The target is a DUF4440 domain-containing protein from Demequina: MDELTLQALEESMWRPETRFDRAYMEAILAPGFLEIGQSGRVWSREDSVGLAPVAIDVHLPLGRLEVVELAPDVAQVRYTSTPEHGSRGAALRSSIWVRTDRWRLQFHQATPTAT

The starting binder is a nanobody, numbered sequentially along its chain: EVQLVESGGGLVQPGGSLRLSCAASDYISSIYNMGWYRQAPGKGREFVAAITRNGVTGYADSVKGRFTISRDNSKNTVYLQMNSLRAEDTAVYYCAAYEVYSALPPYWGQGTQVTVSS

Modelled complex:
């Protein structure tokens, strides 16, 4: 299990130059990818590719990530995301990465930490 | 339940200006990034401008240099100053709040019409 690789892949989802690149996202998202957003909305793979670029507000590099091997070729990445500059909106996050020919993001969920 | 409420649309001549406003709840304004999208007749919604919770901005190429997004945190309000308006800017303009991670917009306003015509 390559924790540095998984941290870099998770961080790429927060960087505008990769997050809003259609080819990158088509390659990194698993066919059945789902996101449960901070809003509680469920977003599909089709929702998540081809988005127009917007600014992203998160502190990078991500803080301490916990990487847990759930099975061969299946990893969970857990962390807290924090805004870059002093705003509310920190969230606990969990991602499931699956490896076939490469690591692909299968699932991401956010849980808000502050009112 | 608090919604996103747009105002400031109207009819304007080419070269004119309008300022749109979007009032949001404290919760939405403090948790989500905000943006403006527009939809011309017969087209899909397209991104116009966005501003993060801490004031970082981004713009579609078609509006750079002409439109400015800003926010007033004391009023939980986001503004779109539209200058040098052209006929192709005619659309319904929507305020949106979008997910921090994915930039997908779970919350939309009802829209305000902007018409640029001689």
């Amino acid at each position: 299990m390559d924790e540095l690789t998984l941290q870099a892949l998770e961080e790429s989802m927060w960087r505008p130059e990769t997050r809003f690149d259609r080819a990158y996202m088509e390659a990194i998202l698993a066919p059945g990818f789902l996101e449960i957003g901070q809003s509680g909305r469920v977003w599909s793979r089709e929702d998540s590719v081809g988005l127009a670029p917007v600014a992203i507000d998160v502190h990078l590099p991500l803080g301490r990530l916990e990487v847990v091997e759930l099975a061969p070729d299946v990893a969970q990445v857990r962390y807290t995301s924090t805004p870059e500059h002093g705003s509310r909106g920190a969230a606990l996050r969990s991602s499931i990465w699956v490896r076939t020919d490469r690591w692909r993001l299968q699932f991401h969920q956010a849980t808000p930490t502050a009112t | 339940e608090v919604q996103l409420v747009e105002s400031g649309g109207g009819l304007v001549q080419p070269g004119g200006s309008l300022r749109l406003s979007c009032a949001a709840s404290d919760y939405i304004s403090s948790i989500y990034n905000m943006g403006w999208y527009r939809q011309a007749p017969g087209k899909g919604r397209e991104f116009v401008a966005a501003i993060t919770r801490n004031g970082v901005t981004g713009y579609a190429d078609s509006v750079k240099g002409r439109f400015t997004i800003s926010r007033d945190n004391s009023k939980n309000t986001v503004y779109l100053q539209m200058n040098s308006l052209r006929a192709e800017d005619t659309a319904v303009y929507y305020c949106a709040a979008y997910e921090v991670y994915s930039a997908l917009p779970p919350y939309w306003g009802q829209g305000t019409q902007v018409t640029v015509s001689s």

Every structure and outcome here is computed from a model of the binding interface, and none is measured.

## Candidate 1: N54S, E99M, P106F

The takeaway for N54S, E99M and P106F is that predicted binding deteriorates sharply. In the starting binder's CDR3, E99 hydrogen-bonds to target Q38, S39 and W43, with P106 nestled nearby, while CDR2's N54 touches target H85. Methionine cannot replace glutamate's polar bonds and phenylalanine needs more room than proline, but the variant has no reliable pose to show which matters.

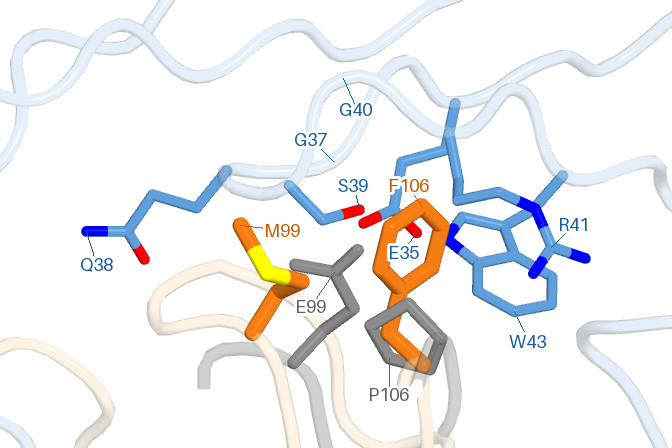
E99M and P106F laid onto the earlier pose near target S39, R41 and W43, with old side chains gray, new ones orange and target residues blue. Here and below, any dashes link polar atoms that lie close in one sampled model; the discussion ignores those that don't recur across predictions.

## Candidate 2: T52R, L104W

Carrying T52R and L104W, the binder is predicted to bind far worse than the running best. Its T52 rests against target A55 and D57, and its L104 against target W43, D47 and L51. Both replacements are much larger, so crowding is plausible, though the modelled complex is too uncertain to confirm it.

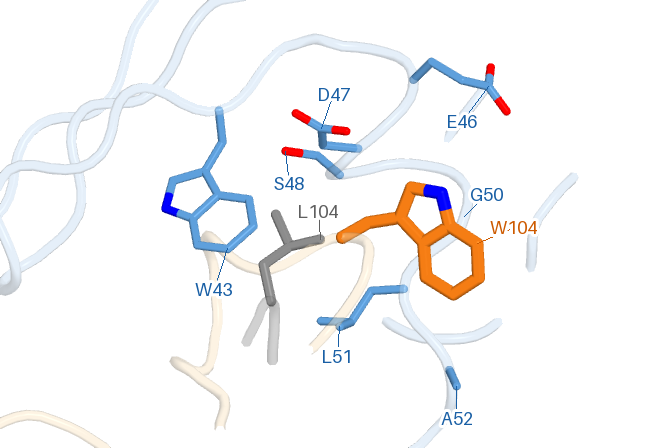
L104W beside target W43, D47 and L51.

## Candidate 3: E99L, L104V

With E99L and L104V, the complex is expected to form much less readily, and no dependable pose emerges. Leucine removes a negative charge near target E35, but also gives up glutamate's side-chain hydrogen bonds. Valine shortens the binder's reach toward target L51. Either could be costly.

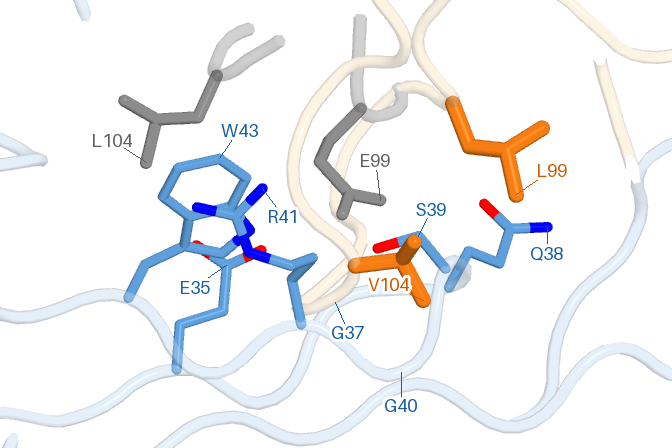
E99L and L104V laid onto the earlier pose, with target E35, S39 and W43.

## Candidate 4: R53I

For R53I in CDR2, predicted binding points downward. Arginine forms a salt bridge with target D57 and hydrogen-bonds to the backbone of target D57, R88 and G89. Isoleucine keeps a hold only on R88, while binder D26 and S30 lose their bonds to that residue. The new greasy contact apparently cannot repay this polar network.

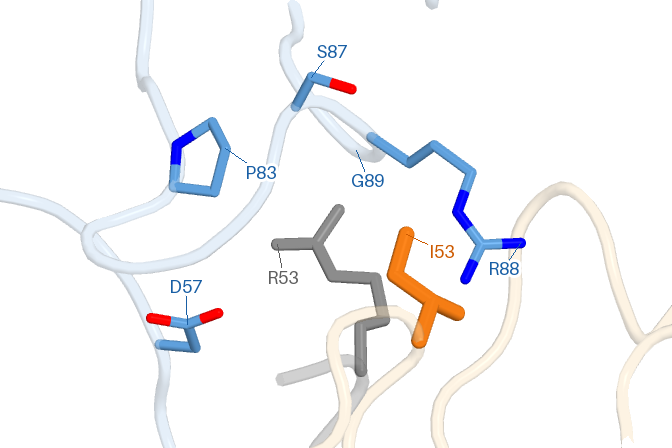
R53I near target D57, R88 and G89.

## Candidate 5: Y101E

Y101E raises a flag for a large predicted affinity loss. The binder's tyrosine lies among target M13, W14, E35 and H108. Glutamate removes the ring and would bring like charge toward E35, a likely mismatch, although the variant cannot be placed with confidence.

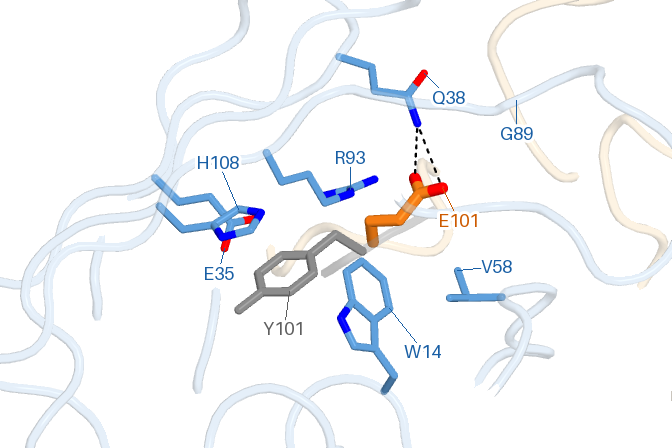
Y101E near target W14, E35 and H108.

## Candidate 6: S30T, T52I, L104S

The verdict on S30T, T52I and L104S is a steep fall in predicted binding. Originally, these binder positions meet target R88, the A55–D57 stretch and the W43/L51 patch, respectively. Serine at 104 gives up much of leucine's hydrophobic surface, but without a trustworthy pose the blame stays shared.

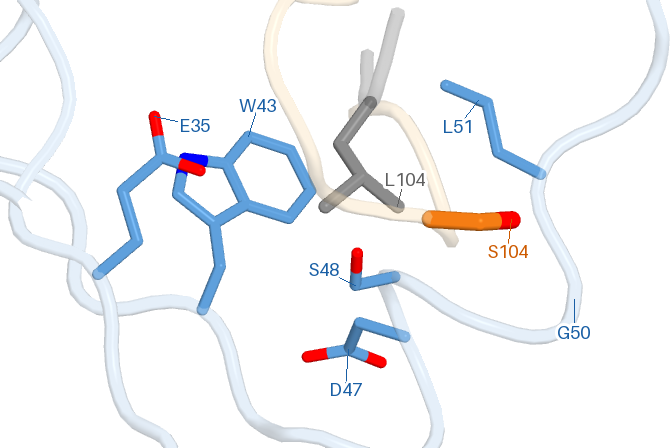
L104S beside target W43, D47 and L51.

## Candidate 7: D26L, Y98I, Y101P

A binder with D26L, Y98I and Y101P is predicted to bind far worse than the running best. It loses the charge that pairs with target R88, the ring against target V54 and the ring against target W14. Proline also constrains CDR3's backbone. The model settles on no clear arrangement.

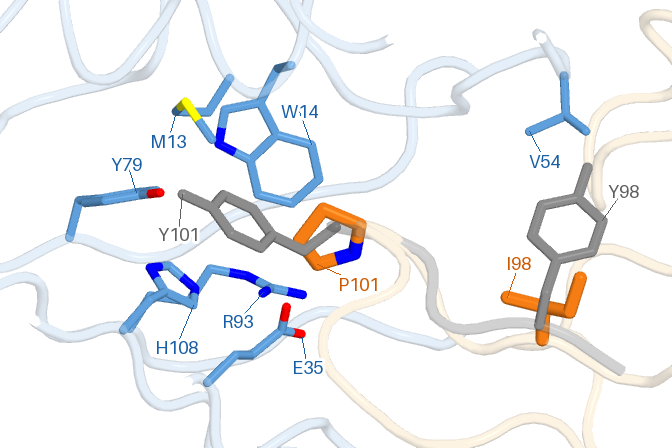
Y101P and Y98I laid onto the earlier pose near target M13, W14 and V54.

## Candidate 8: G58S

If the binder takes on G58S, its complex is predicted to form more readily. This CDR2 glycine has no consistent target contact, whereas serine touches target V54 and hydrogen-bonds to the backbone of target A55. A small polar side chain seems well suited to this exposed loop backbone, even though binder S102 loses a bond to target E35. G58S joins the running best.

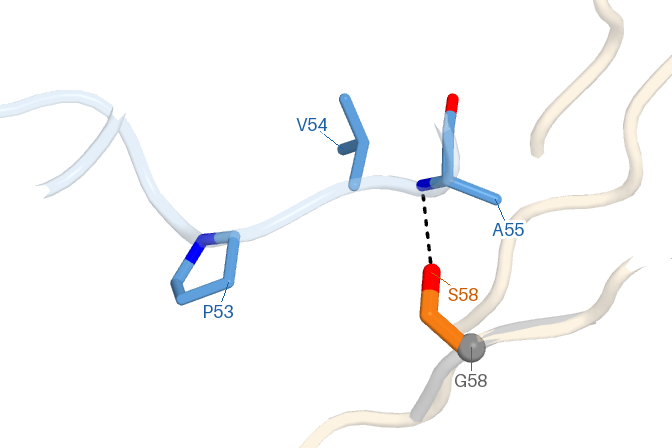
G58S beside target P53, V54 and A55.

## Candidate 9: Y101F

For Y101F, the computed direction of binding is steeply downward. Phenylalanine keeps tyrosine's neighbors, adds contact with target L105 and makes a backbone hydrogen bond to target R19. Those local contacts do not explain the drop. Farther away, binder D26 and S30 release target R88, which may contribute.

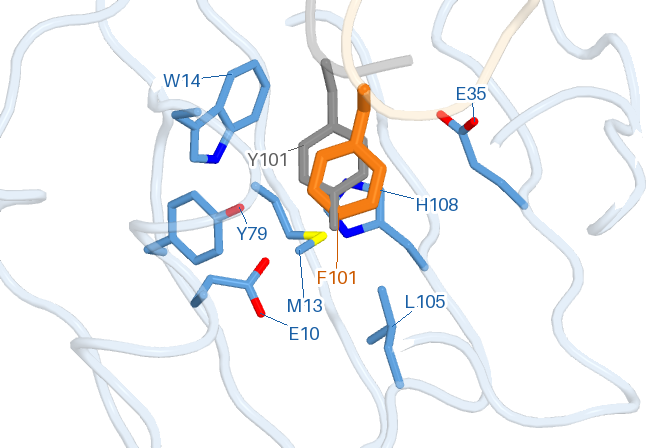
Y101F among target M13, W14, L105 and H108.

## Candidate 10: P106D

The flag on P106D is a large predicted loss of affinity. Proline leans against target S39 and W43, and aspartate hydrogen-bonds to both instead. Binder E99, meanwhile, loses its bonds to those same side chains, so the aspartate may be taking over partners rather than adding support.

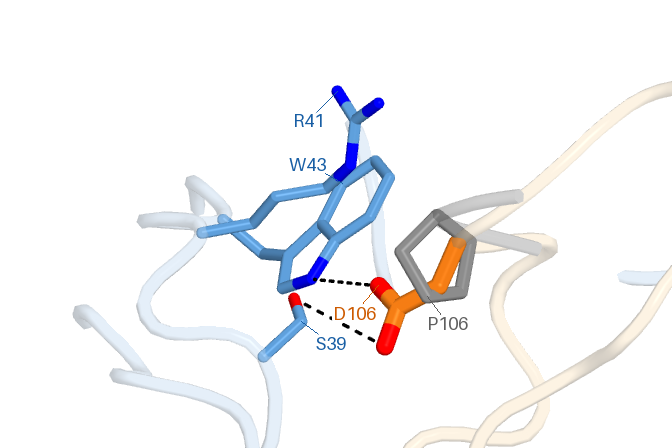
P106D near target S39, R41 and W43.

## Candidate 11: V100D, Y101F, P106D

Taken together, V100D, Y101F and P106D improve predicted binding. Binder position 100 trades valine's contact with target W14 for contact with target I56 and a hydrogen bond to the backbone of target D57. F101 keeps the ring's surroundings, and D106 bonds to target S39 and R41. In CDR2, N54 and S58 gain bonds to target D57 and P53.

Y101F and P106D each do badly alone, so V100D may be compensating, but it is never tried separately. All three enter the running best.

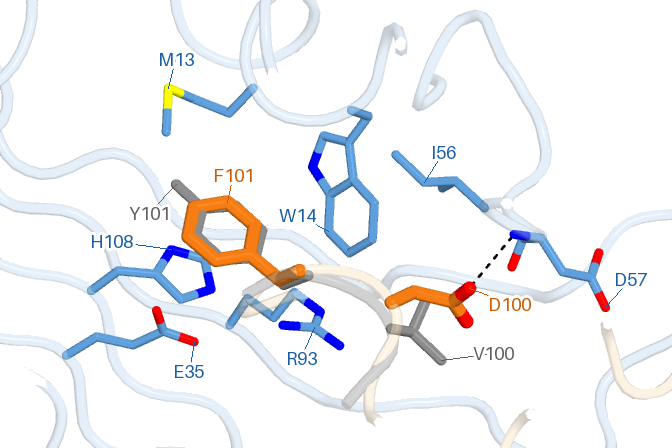
Y101F and V100D near target W14, I56 and D57.

## Candidate 12: Y32K, N33G, N54D

Carrying Y32K, N33G and N54D, the binder is expected to bind far worse than the running best. Its CDR1 residues Y32 and N33 only graze the target, but N54 hydrogen-bonds to target D57. Aspartate there would set two acids side by side. That remains a guess, since the pose is unresolved.

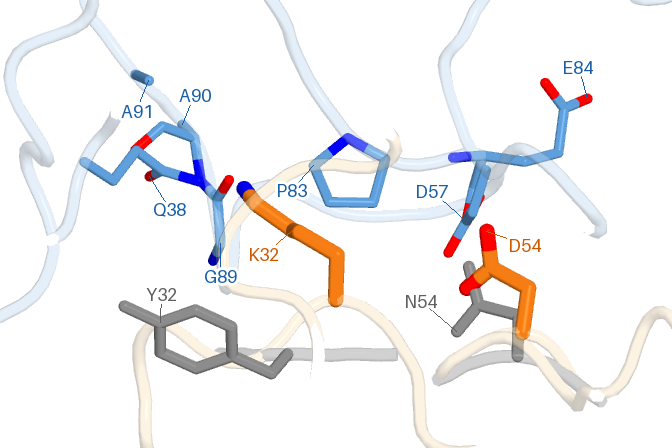
N54D and Y32K laid onto the earlier pose near target Q38 and D57.

## Candidate 13: L104R

With L104R, the complex is predicted to form about as readily as before. Arginine preserves leucine's contacts with target W43, D47 and L51 and adds a hydrogen bond to D47's backbone. Its long carbon stem probably stands in for leucine. The running best keeps L104.

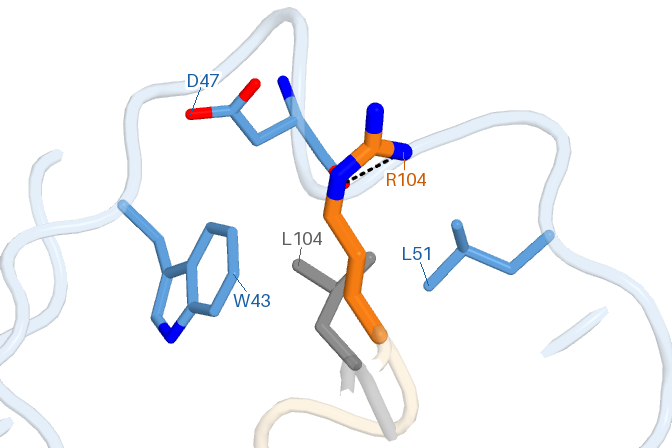
L104R against target W43, D47 and L51.

## Candidate 14: T52D, S58P, S102R

T52D, S58P and S102R send predicted binding sharply downward. On the binder, T52D puts an acid near target D57, S58P removes the hydroxyl beside target P53, and S102R adds bulk where the backbone bonds to target R19 and E35. Each is a plausible problem, and no credible pose separates them.

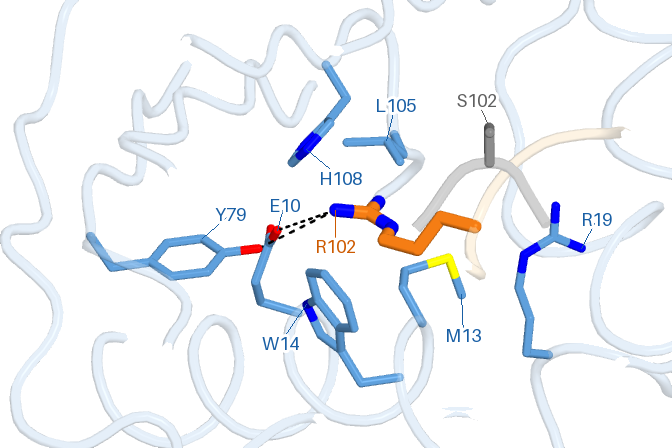
S102R near target M13, W14 and R19.

## Candidate 15: S102G, L104P

S102G with L104P is flagged for a large predicted affinity loss. Glycine keeps the backbone bond to target R19 but loses the one to E35, and proline no longer reaches target L51. Binder D100 also lets go of target I56 and D57, suggesting that altered backbone flexibility disturbs more of CDR3.

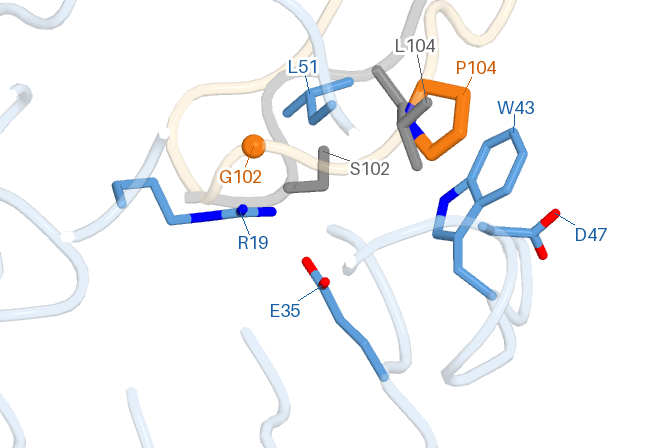
S102G and L104P near target R19, E35, W43 and L51.

## Candidate 16: N33Y

The upshot of N33Y is much weaker predicted binding. The binder's asparagine only brushes target A55, yet tyrosine leaves the model without a convincing complex. A light contact need not mean spare room: the ring may crowd the target or neighboring binder loops.

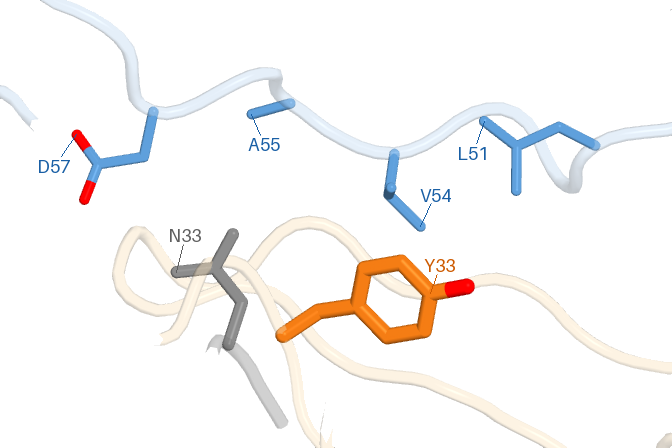
N33Y near target V54, A55 and D57.

## Candidate 17: I31R, R53I

Carrying I31R and R53I, the binder is predicted to bind better than the running best. Binder I31 scarcely meets target Q38, whereas R31 makes a backbone hydrogen bond to it and neighboring Y32 gains contact too. I53 settles against target R88.

By now binder R53 has already lost its salt bridge and only skims the target, which may explain why replacing it costs less than in candidate 4. Neither substitution can take sole credit, and both are kept.

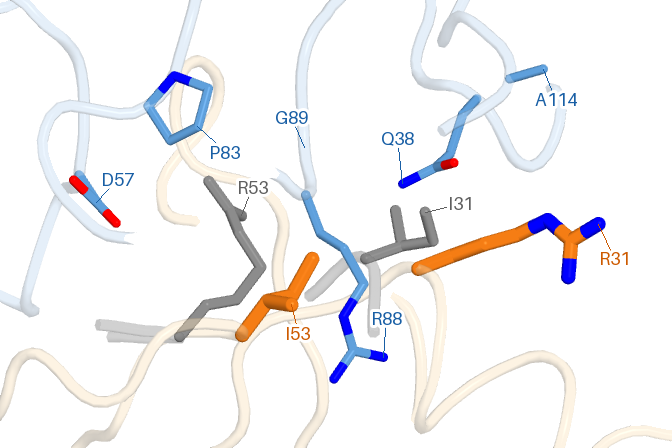
R53I and I31R near target R88 and Q38.

## Candidate 18: S30A, Y98S

After S30A and Y98S, the complex is expected to form far less readily. Binder S30 no longer has a stable contact, while Y98 covers target V54 and hydrogen-bonds to the backbone of target A55. Losing the tyrosine is the likelier cause, though the variant's placement is uncertain.

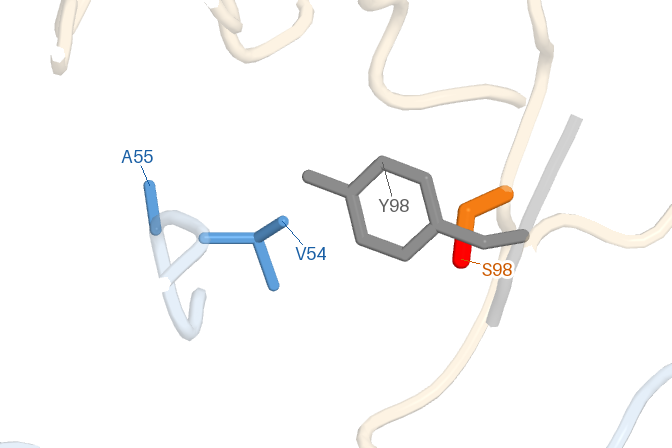
Y98S beside target V54 and A55.

## What this target wants

The best design overall is candidate 17, which carries I31R, R53I, G58S, V100D, Y101F and P106D. It has a confidently modelled interface and is predicted to bind far better than the start.

Its sequence is: EVQLVESGGGLVQPGGSLRLSCAASDYISSRYNMGWYRQAPGKGREFVAAITINGVTSYADSVKGRFTISRDNSKNTVYLQMNSLRAEDTAVYYCAAYEDFSALPDYWGQGTQVTVSS

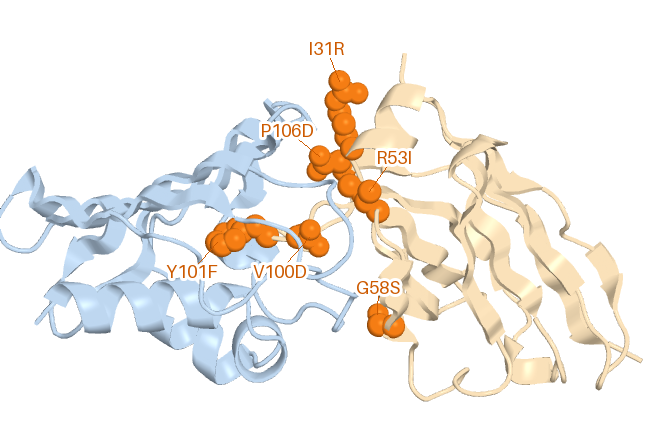
The whole final complex, with the target pale blue, the binder pale orange and side chains that differ from the start as orange spheres.

The predictions favor close contact with the target's P53–D57 loop. Binder F47, A50 and aromatic Y98 surround target V54, while compact polar residues T52, N54, S58 and D100 line the loop, the last three hydrogen-bonding to it. Serine at 58 is the only substitution that helps on its own.

In CDR3, the models favor an aromatic ring at 101 against target M13, W14 and H108, and serine at 102, whose backbone bonds to target R19 and E35. Position 104 appears to need enough length to span target W43 and L51, as leucine and arginine do. Binder E99, D106 and R31 supply hydrogen bonds around target Q38 and S39.

The predictions argue against an acid at 101 or tyrosine at 33 and, less directly, against hydrophobic replacements at 99, shrinking 98 or 104, and acids at 52 or 54. They also favor judging substitutions in context: F101, D106 and I53 each lower predicted binding alone, yet all belong to the best design.